Shaping a minibinder against an SRPBCC domain protein from Miniimonas arenae

A surface that mixes oily and charged groups poses a chemical problem: a binder must cover the nonpolar parts without stripping water from charges it cannot partner. This site, on the SRPBCC domain-containing protein of Miniimonas arenae, is such a surface. Aromatic rings and a methionine lie among glycine-rich loops, with exposed backbone groups and several acidic side chains nearby. Every structure and binding outcome described here comes from computation, and none is measured.

Target sequence: MAHEGSDGTGDVPGGAPGSDATGSDVAEMIVAVAAPLASVRAAWTSEGMASWWWPMFGDTTYDFAPAVGRSWRIATAEGGFGARGEFLDVDEDLIVLTWWWETDEDQTEADTVTVSFALGVGETQVHVAHRARPAALADLREGWLDCLERLAAQY

Starting binder sequence: SRRREVVREFLREMIEEFEGDDSPDGREFRRLIEAVRTSPDVDEAAGGVIRFIQEKYIGAFKEFFESKGVPFNRPQAMIDLYRLIAELRQ

Here is the predicted structure of the unmutated complex.
């Protein structure tokens, strides 16, 4: 059986299934967007994100231009919060970034976010995996799904 | 969720608190809430209420979370607050 044990052994040597390495520290969201991959991928830019990320705060600034080693920041003075980080990997179908909330005193290390884009029949599937402390996952899942549903609705 | 319910209760209590308040803050808050219910641009009107709370009542908002034993996750709480304010149009 080629189940994901070898996949899990990369993160959990010695086969400790209760380690929670995959289910307890990552929020995963998948949405289907009825558009070509290049079009959906292009929405992940300063100009593109203004319509689907935090459009409810009109003063949100978007500095988000995926390139390895480049910093990013999205923040709203009206909302009183922001996030920032660095791009770790960038390709046509992949964005990997670090994530710091600017207002979260309990966050002691950067979150890691992986955004993947995959072709489907008449659609692009967007998969977001946000690795963070367990206490943050439920809120992150809600926030990501809210944004991703707005992204999908654009098409 | 516990966070969304705390935010909903805060907004309800704030609206009730200012219902008969003839102070400048009470009159302004009621004007801002009325704009949410009537303005052609609900998002702009909701932003007005958000700015009022941010400038004058953000500390009370945090203390309300503390009184309920719920951690104050500011980004998510402010997003929930905005959304619930906009739903008053309904």
């Amino acid at each position: 059986m080629a189940h994901e044990g070898s996949d899990g052994t990369g993160d959990v040597p010695g086969g400790a299934p209760g380690s929670d390495a995959t289910g307890s520290d990552v929020a995963e969201m998948i949405v289907a967007v009825a558009a070509p991959l290049a079009s959906v991928r292009a929405a992940w830019t300063s100009e593109g994100m203004a319509s689907w990320w935090w459009p409810m705060f009109g003063d949100t600034t978007y500095d988000f231009a995926p390139a390895v080693g480049r910093s990013w920041r999205i923040a709203t003075a009206e909302g009183g919060f922001g996030a920032r980080g660095e791009f770790l990997d960038v390709d046509e179908d992949l964005i990997v970034l670090t994530w710091w909330w600017e207002t979260d005193e309990d966050q002691t290390e950067a979150d890691t976010v992986t955004v993947s884009f995959a072709l489907g029949v008449g659609e692009t599937q967007v998969h977001v995996a946000h690795r963070a402390r367990p206490a943050a996952l439920a809120d992150l899942r809600e926030g990501w799904l809210d944004c991703l549903e707005r992204l999908a609705a654009q098409y | 969720s516990r966070r969304r319910e705390v935010v909903r209760e805060f907004l309800r209590e704030m609206i009730e608190e200012f219902e008969g308040d003839d102070s400048p803050d009470g009159r302004e808050f009621r004007r801002l809430i009325e704009a949410v219910r009537t303005s052609p641009d609900v998002d702009e009107a909701a932003g007005g209420v958000i700015r009022f709370i941010q400038e004058k009542y953000i500390g009370a908002f945090k203390e309300f979370f503390e009184s309920k034993g719920v951690p104050f996750n500011r980004p998510q709480a402010m997003i929930d607050l905005y959304r619930l304010i906009a739903e008053l149009r309904q």

The binder, a helical protein of 90 residues, initially meets the target mainly through its third and fourth helices. Each mutant is made from and compared with the parent sequence, meaning the best design at that point.

1. Does the mutant carrying Q54T and P75K bind less or more avidly than the parent sequence? Result: Far less avidly, the prediction says. In the third helix, Thr54 rests against the target's Glu78, where glutamine made a hydrogen bond to the backbone of target Ala77. In the fourth, Lys75 lies against the target's Phe81 and Trp101 as proline did, but the pose shifts. A charged amine may suit this aromatic patch poorly, though either replacement could be responsible.

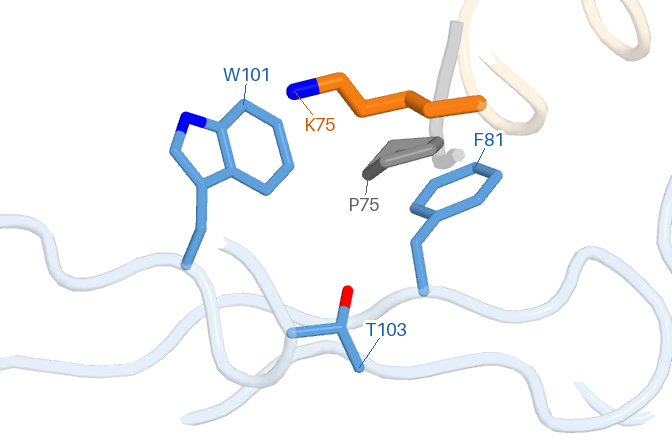
P75K beside target Phe81, Trp101 and Thr103, with the old side chain gray, the new one orange and target residues blue, as in all the close-ups. The close-ups each come from a single predicted structure, whose polar contacts are dashed; the text goes by what most predictions agree on, which may be fewer bonds.

2. Are R51Y, Q54D and R74S together an upgrade for binding? Result: No, they are a large predicted downgrade. The model cannot place this mutant reliably. In the parent, Arg51 forms a salt bridge with the target's Glu78, while Gln54 and Arg74 hydrogen-bond to the backbone of target Ala77 and Gly80. Removing two positive charges and adding a negative one plausibly works against an acidic site.

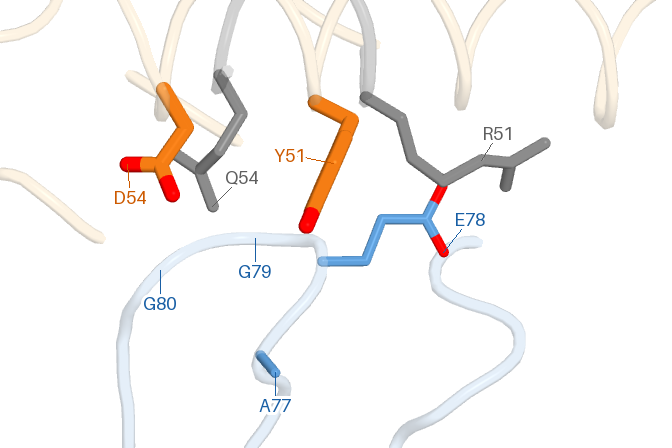
Q54D and R51Y with target Ala77, Glu78, Gly79 and Gly80.

3. Suppose Q54H and M78R are introduced: what happens to binding? Result: It is predicted to weaken. The binder docks differently, with His54 against the target's Val68 and Arg78 engaging target Leu88 and Asp89. The binder's Met78 had covered target Gly79 and Phe81, a nonpolar setting that may reject arginine's charge. The new salt bridge to Asp89 belongs to another pose and says little about the original site.

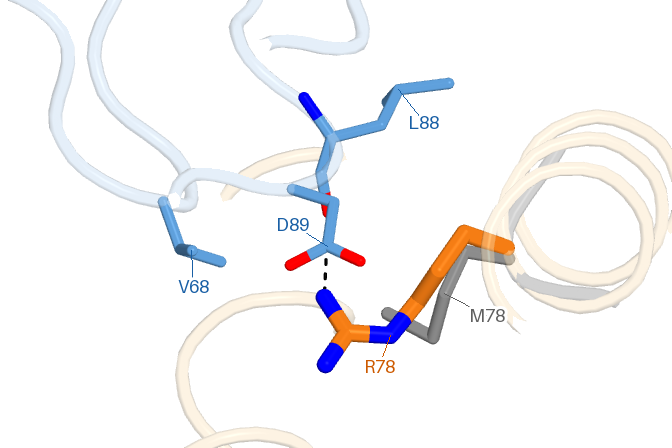
M78R near target Val68, Leu88 and Asp89, with the old binder superimposed on the new pose.

4. With Q54R, I79R and Y82W, does the binder still hold on as well as before? Result: No, it is expected to hold on far less well. No dependable pose emerges. In the parent's fourth helix, Ile79 touches the target's Phe57 and Phe81, and Tyr82 touches target Met56 and Phe57. Burying an arginine between phenylalanines is a likely cost, but its effect is not separated from the other two.

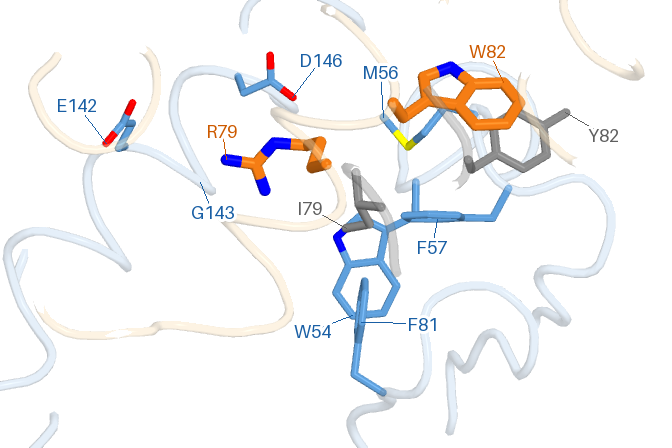
I79R and Y82W amid target residues including Met56, Phe57 and Phe81.

5. Are D43Q and Q76L tolerated without loss of affinity? Result: Yes, and predicted affinity even improves greatly. The binder's Asp43, in the third helix, had no stable partner, whereas Gln43 hydrogen-bonds to the backbone of target Pro55. Leu76, in the fourth, leans on the target's Asp139 as glutamine did. The pose shifts, and binder Tyr82 loses its hydrogen bond to the backbone of target Met56. Shedding a negative charge and adding nonpolar surface could both help; both replacements enter the parent sequence.

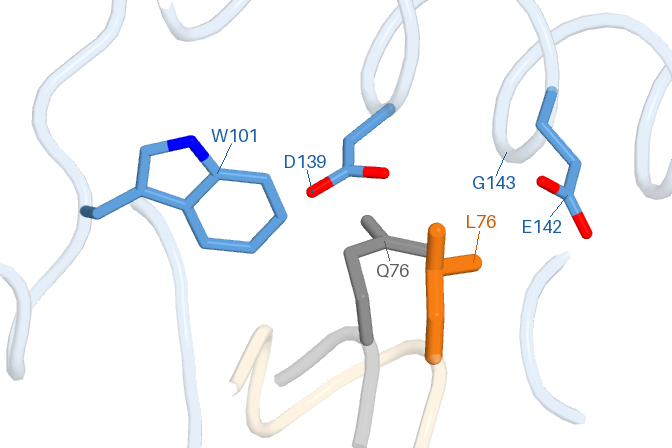
Q76L beside target Trp101, Asp139, Glu142 and Gly143.

6. Does the mutant with N73S and Y82W bind less or more avidly? Result: About equally avidly in the model. In the loop before the fourth helix, Ser73 only grazes the target's Asp139, to which asparagine was hydrogen-bonded. Trp82 keeps tyrosine's contact with target Met56, adds a hydrogen bond to its backbone and reaches target Phe57. Loss and gain may cancel, or both may be minor. The parent stays.

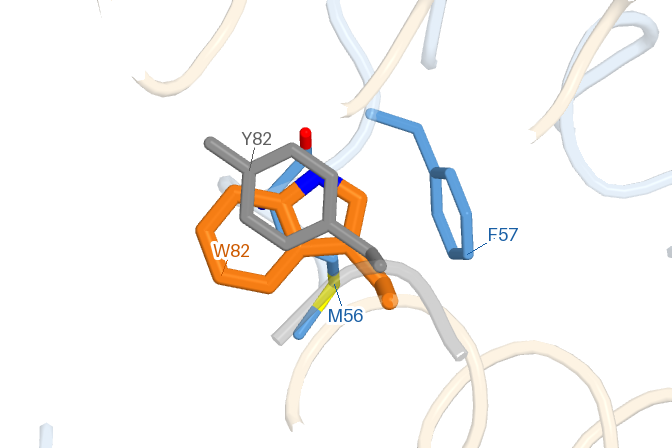
Y82W next to target Met56 and Phe57.

7. Is D80Q an upgrade over the parent sequence? Result: Yes, it is a predicted upgrade. The binder's Asp80, in the fourth helix, made no lasting contact, and Gln80 merely brushes the target's Glu142. So light a touch hardly explains the gain; relief of repulsion between nearby carboxylates is the likelier reason. D80Q is carried forward.

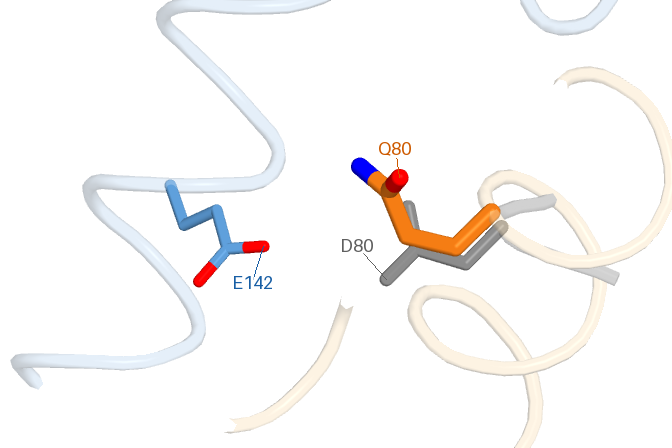
D80Q near target Glu142.

8. Suppose I50V and R51K are made in the third helix: how does binding respond? Result: The prediction shows little change. Val50 keeps isoleucine's contact with the target's Glu78 and also meets target Phe57. Lys51 scarcely reaches Glu78, so arginine's salt bridge is gone. That bridge may be dispensable, or the valine may make up for it. This mutant is not adopted.

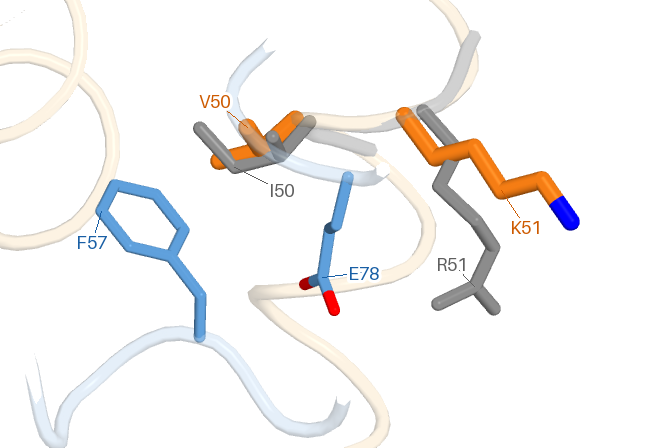
I50V and R51K with target Phe57 and Glu78, the old binder overlaid on the new pose.

9. Does the R83K mutant still hold on to the target as well as before? Result: Yes, about as well, by prediction. Like the arginine, Lys83 in the fourth helix pairs with the target's Asp146 while sitting near the like charge of target Arg150. Either cation seems to serve, and the parent keeps arginine.

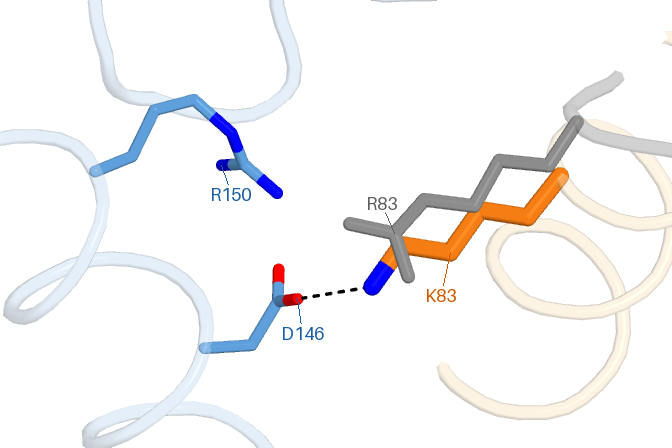
R83K with target Asp146 and Arg150.

10. Is M78L tolerated without loss of affinity? Result: No, much predicted affinity is lost. The binder's Leu78 retains methionine's contacts in the current parent, target Phe57 and Gly79, and adds target Phe81. Elsewhere, binder Gln43 loses a hydrogen bond to the backbone of target Met56, and binder Ile50 moves from target Glu78 to Phe57. These contacts do not account for so large a drop. Perhaps branched leucine fits less comfortably than slender, flexible methionine.

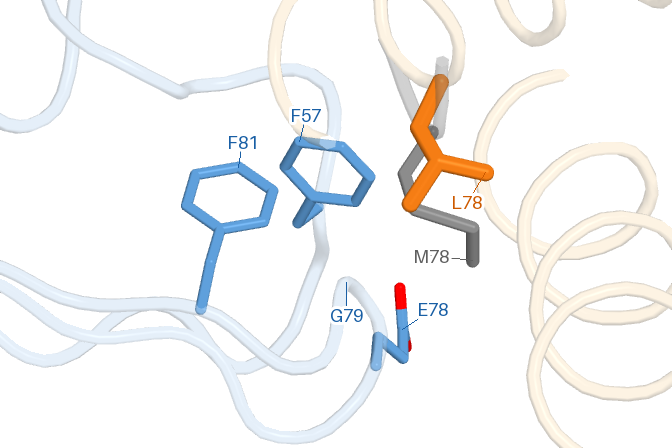
M78L among target Phe57, Glu78, Gly79 and Phe81.

11. Does the P75F mutant bind less or more avidly than its parent? Result: It is computed to bind far less avidly. The binder's Phe75 keeps proline's contacts with target Phe81 and Trp101 and extends to target Trp54 and Gly143, so extra contacts are no guarantee of fit. Together with the lysine in mutant 1, this suggests a spot for a compact residue. Proline may also help set the start of the fourth helix.

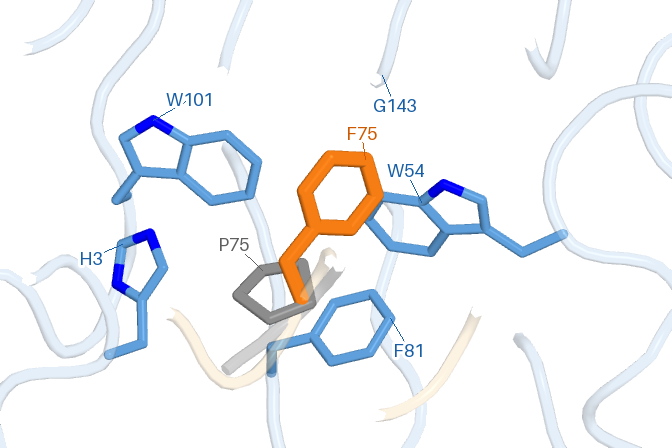
P75F with target residues including Trp54, Phe81, Trp101 and Gly143.

12. Is the combination of Q43E, M78I and I79V an upgrade? Result: No, it is a steep downgrade in the prediction. The complex has no trustworthy pose. Glu43 restores a negative charge where glutamine bonded to the backbone of target Pro55 and Met56. Ile78 brings branching where methionine met target Phe57 and Gly79, and Val79 shortens a side chain that covered target Met56 and Phe57. Any of these could contribute.

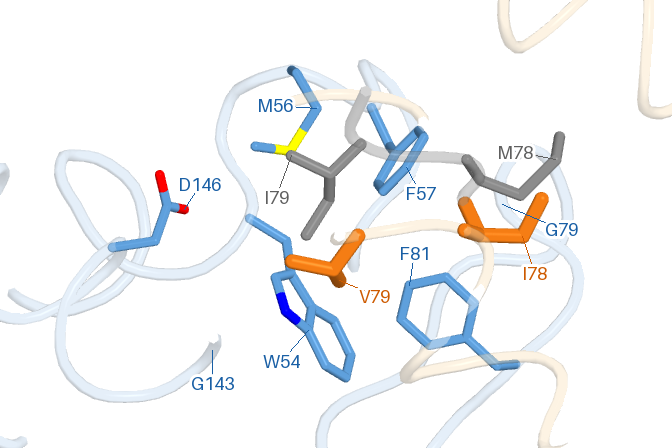
I79V and M78I with target residues including Met56, Phe57, Gly79 and Phe81.

13. Suppose I50V, P71K and R74K are introduced: what becomes of binding? Result: It is expected to improve. The binder's loop residue Pro71 had no regular partner, but Lys71 lies against the target's Glu4, hydrogen-bonds to the backbone of target Ala135 and forms a salt bridge with target Asp139. Lys74 adds a backbone hydrogen bond to arginine's contact with target Gly80, and Val50 again reaches target Phe57. The added positive charge is an attractive explanation, though it is not tested alone. All three replacements join the parent sequence.

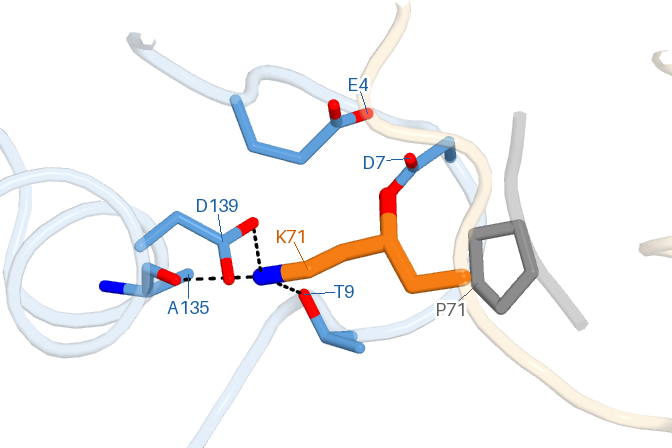
P71K with target residues including Glu4, Ala135 and Asp139.

14. Does the R3H mutant hold on as well as before? Result: No, its modelled hold is weaker. From the first helix, the binder's Arg3 forms salt bridges with the target's Asp139 and Glu142. Histidine, shorter and mostly neutral, makes no persistent contact. A new hydrogen bond from binder Ser1 to target Glu142 apparently cannot replace the charge pairing.

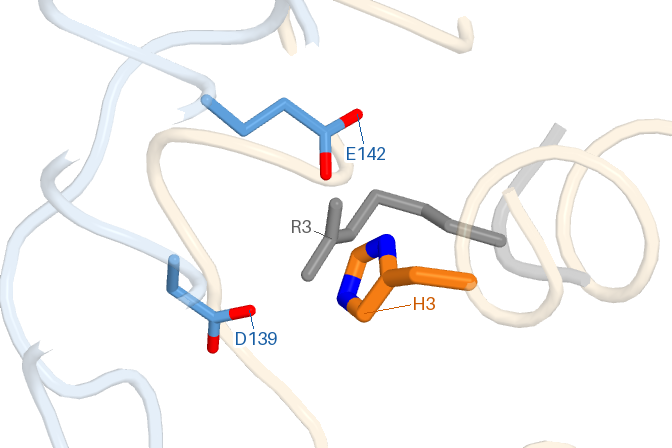
R3H near target Asp139 and Glu142.

15. Is G48A tolerated without loss of affinity? Result: Yes, with predicted affinity essentially unchanged. Glycine and alanine at this third-helix position both make only glancing contact with the target's Glu78, so the methyl group seems to have little to add or disturb. The parent retains glycine.

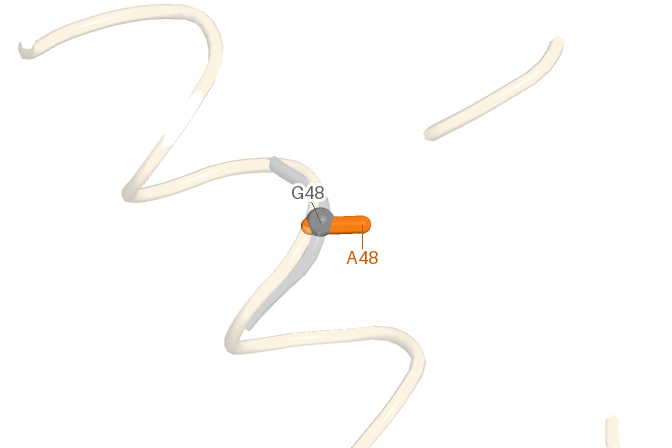
G48A, with no target residue near enough to be drawn.

16. Does the L76Y mutant bind less or more avidly? Result: Much less avidly, according to the model. The binder's Leu76 sits against the target's Asp139 and Glu142, whereas tyrosine only skims Glu142. The pose shifts, and binder Lys71 loses its bonds to target Ala135 and Asp139. The ring may be too bulky to nestle against this target helix.

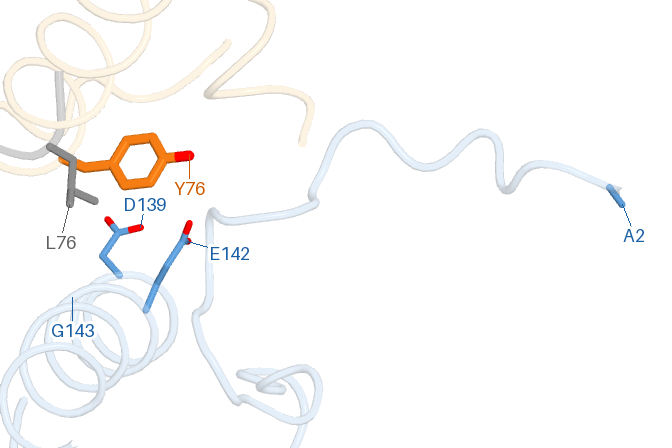
L76Y beside target Ala2, Asp139, Glu142 and Gly143.

17. Are G47L and F72H an upgrade over the parent sequence? Result: No, they are predicted to be a major downgrade. In the third helix, Leu47 presses on the target's Phe57 and Glu78, where glycine just grazed Glu78. In the loop, His72 loses phenylalanine's faint contact with target Glu4. The pose shifts, and binder Gln43 no longer rests on target Met56. Leucine may crowd the interface, or histidine may unsettle the binder's loop.

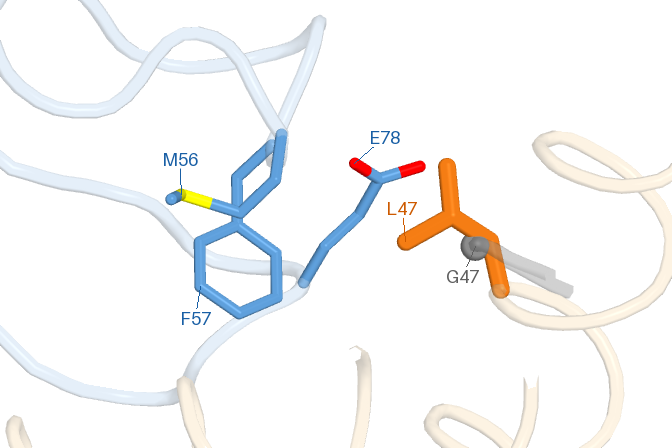
G47L with target Met56, Phe57 and Glu78.

18. Suppose N73T is introduced: what happens to binding? Result: Probably little, the model indicates. The binder's Thr73 touches and hydrogen-bonds to the target's Asp139 just as asparagine does, its hydroxyl presumably standing in for the amide. The parent is unchanged.

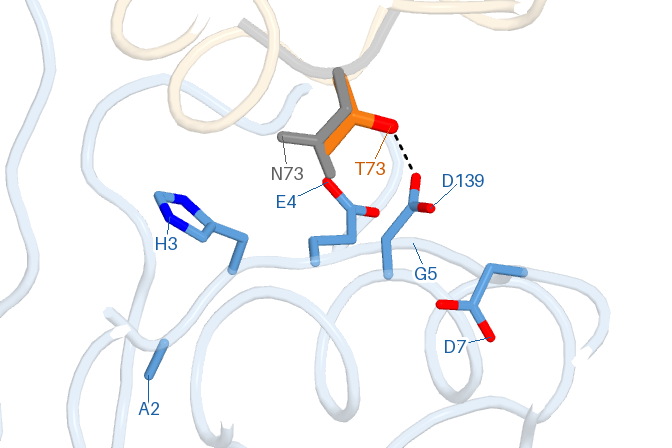
N73T with target Asp139 and nearby residues including His3 and Glu4.

The best design overall is mutant 13, which carries D43Q, I50V, P71K, R74K, Q76L and D80Q. It is predicted to bind far better than the starting binder, and its interface is modelled with confidence.

Final binder sequence: SRRREVVREFLREMIEEFEGDDSPDGREFRRLIEAVRTSPDVQEAAGGVVRFIQEKYIGAFKEFFESKGVKFNKPLAMIQLYRLIAELRQ

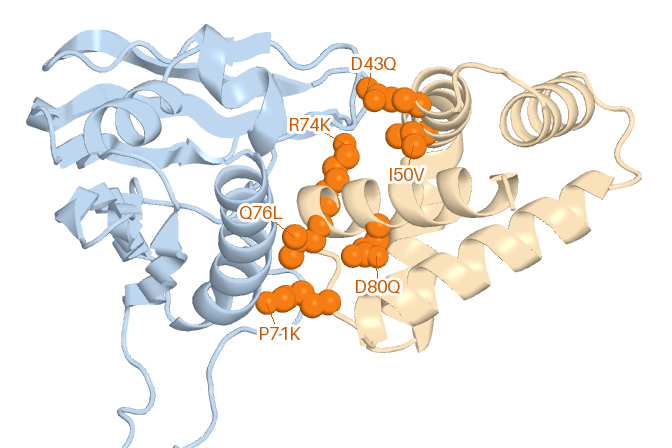
The final complex, with the target pale blue, the binder pale orange and side chains that differ from the start shown as orange spheres.

What does this target want from a binder? The predictions favor a closely fitted nonpolar center: compact Pro75 on the target's Phe81 and Trp101, unbranched Met78 on target Gly79 and Phe81, and Ile79 with an aromatic residue at 82 over the target's Met56 and Phe57 loop. A mid-sized aliphatic residue suits binder position 76, and valine serves at 50.

Around that center, they favor positive or neutral polar groups. The binder's Arg3 and Lys71 pair with target Asp139, and either arginine or lysine at 83 pairs with target Asp146. Binder Gln43 and Lys74 bond to exposed target backbone, glutamine is preferred to aspartate at 80, and a small hydrogen-bond donor is enough at 73.

They disfavor large rings at binder positions 75 and 76, leucine at 78 and histidine in place of Arg3. Less certainly, because these changes come only in combinations, they argue against charges at 75, 78 or 79, acids at 43 or 54, and bulk at 47.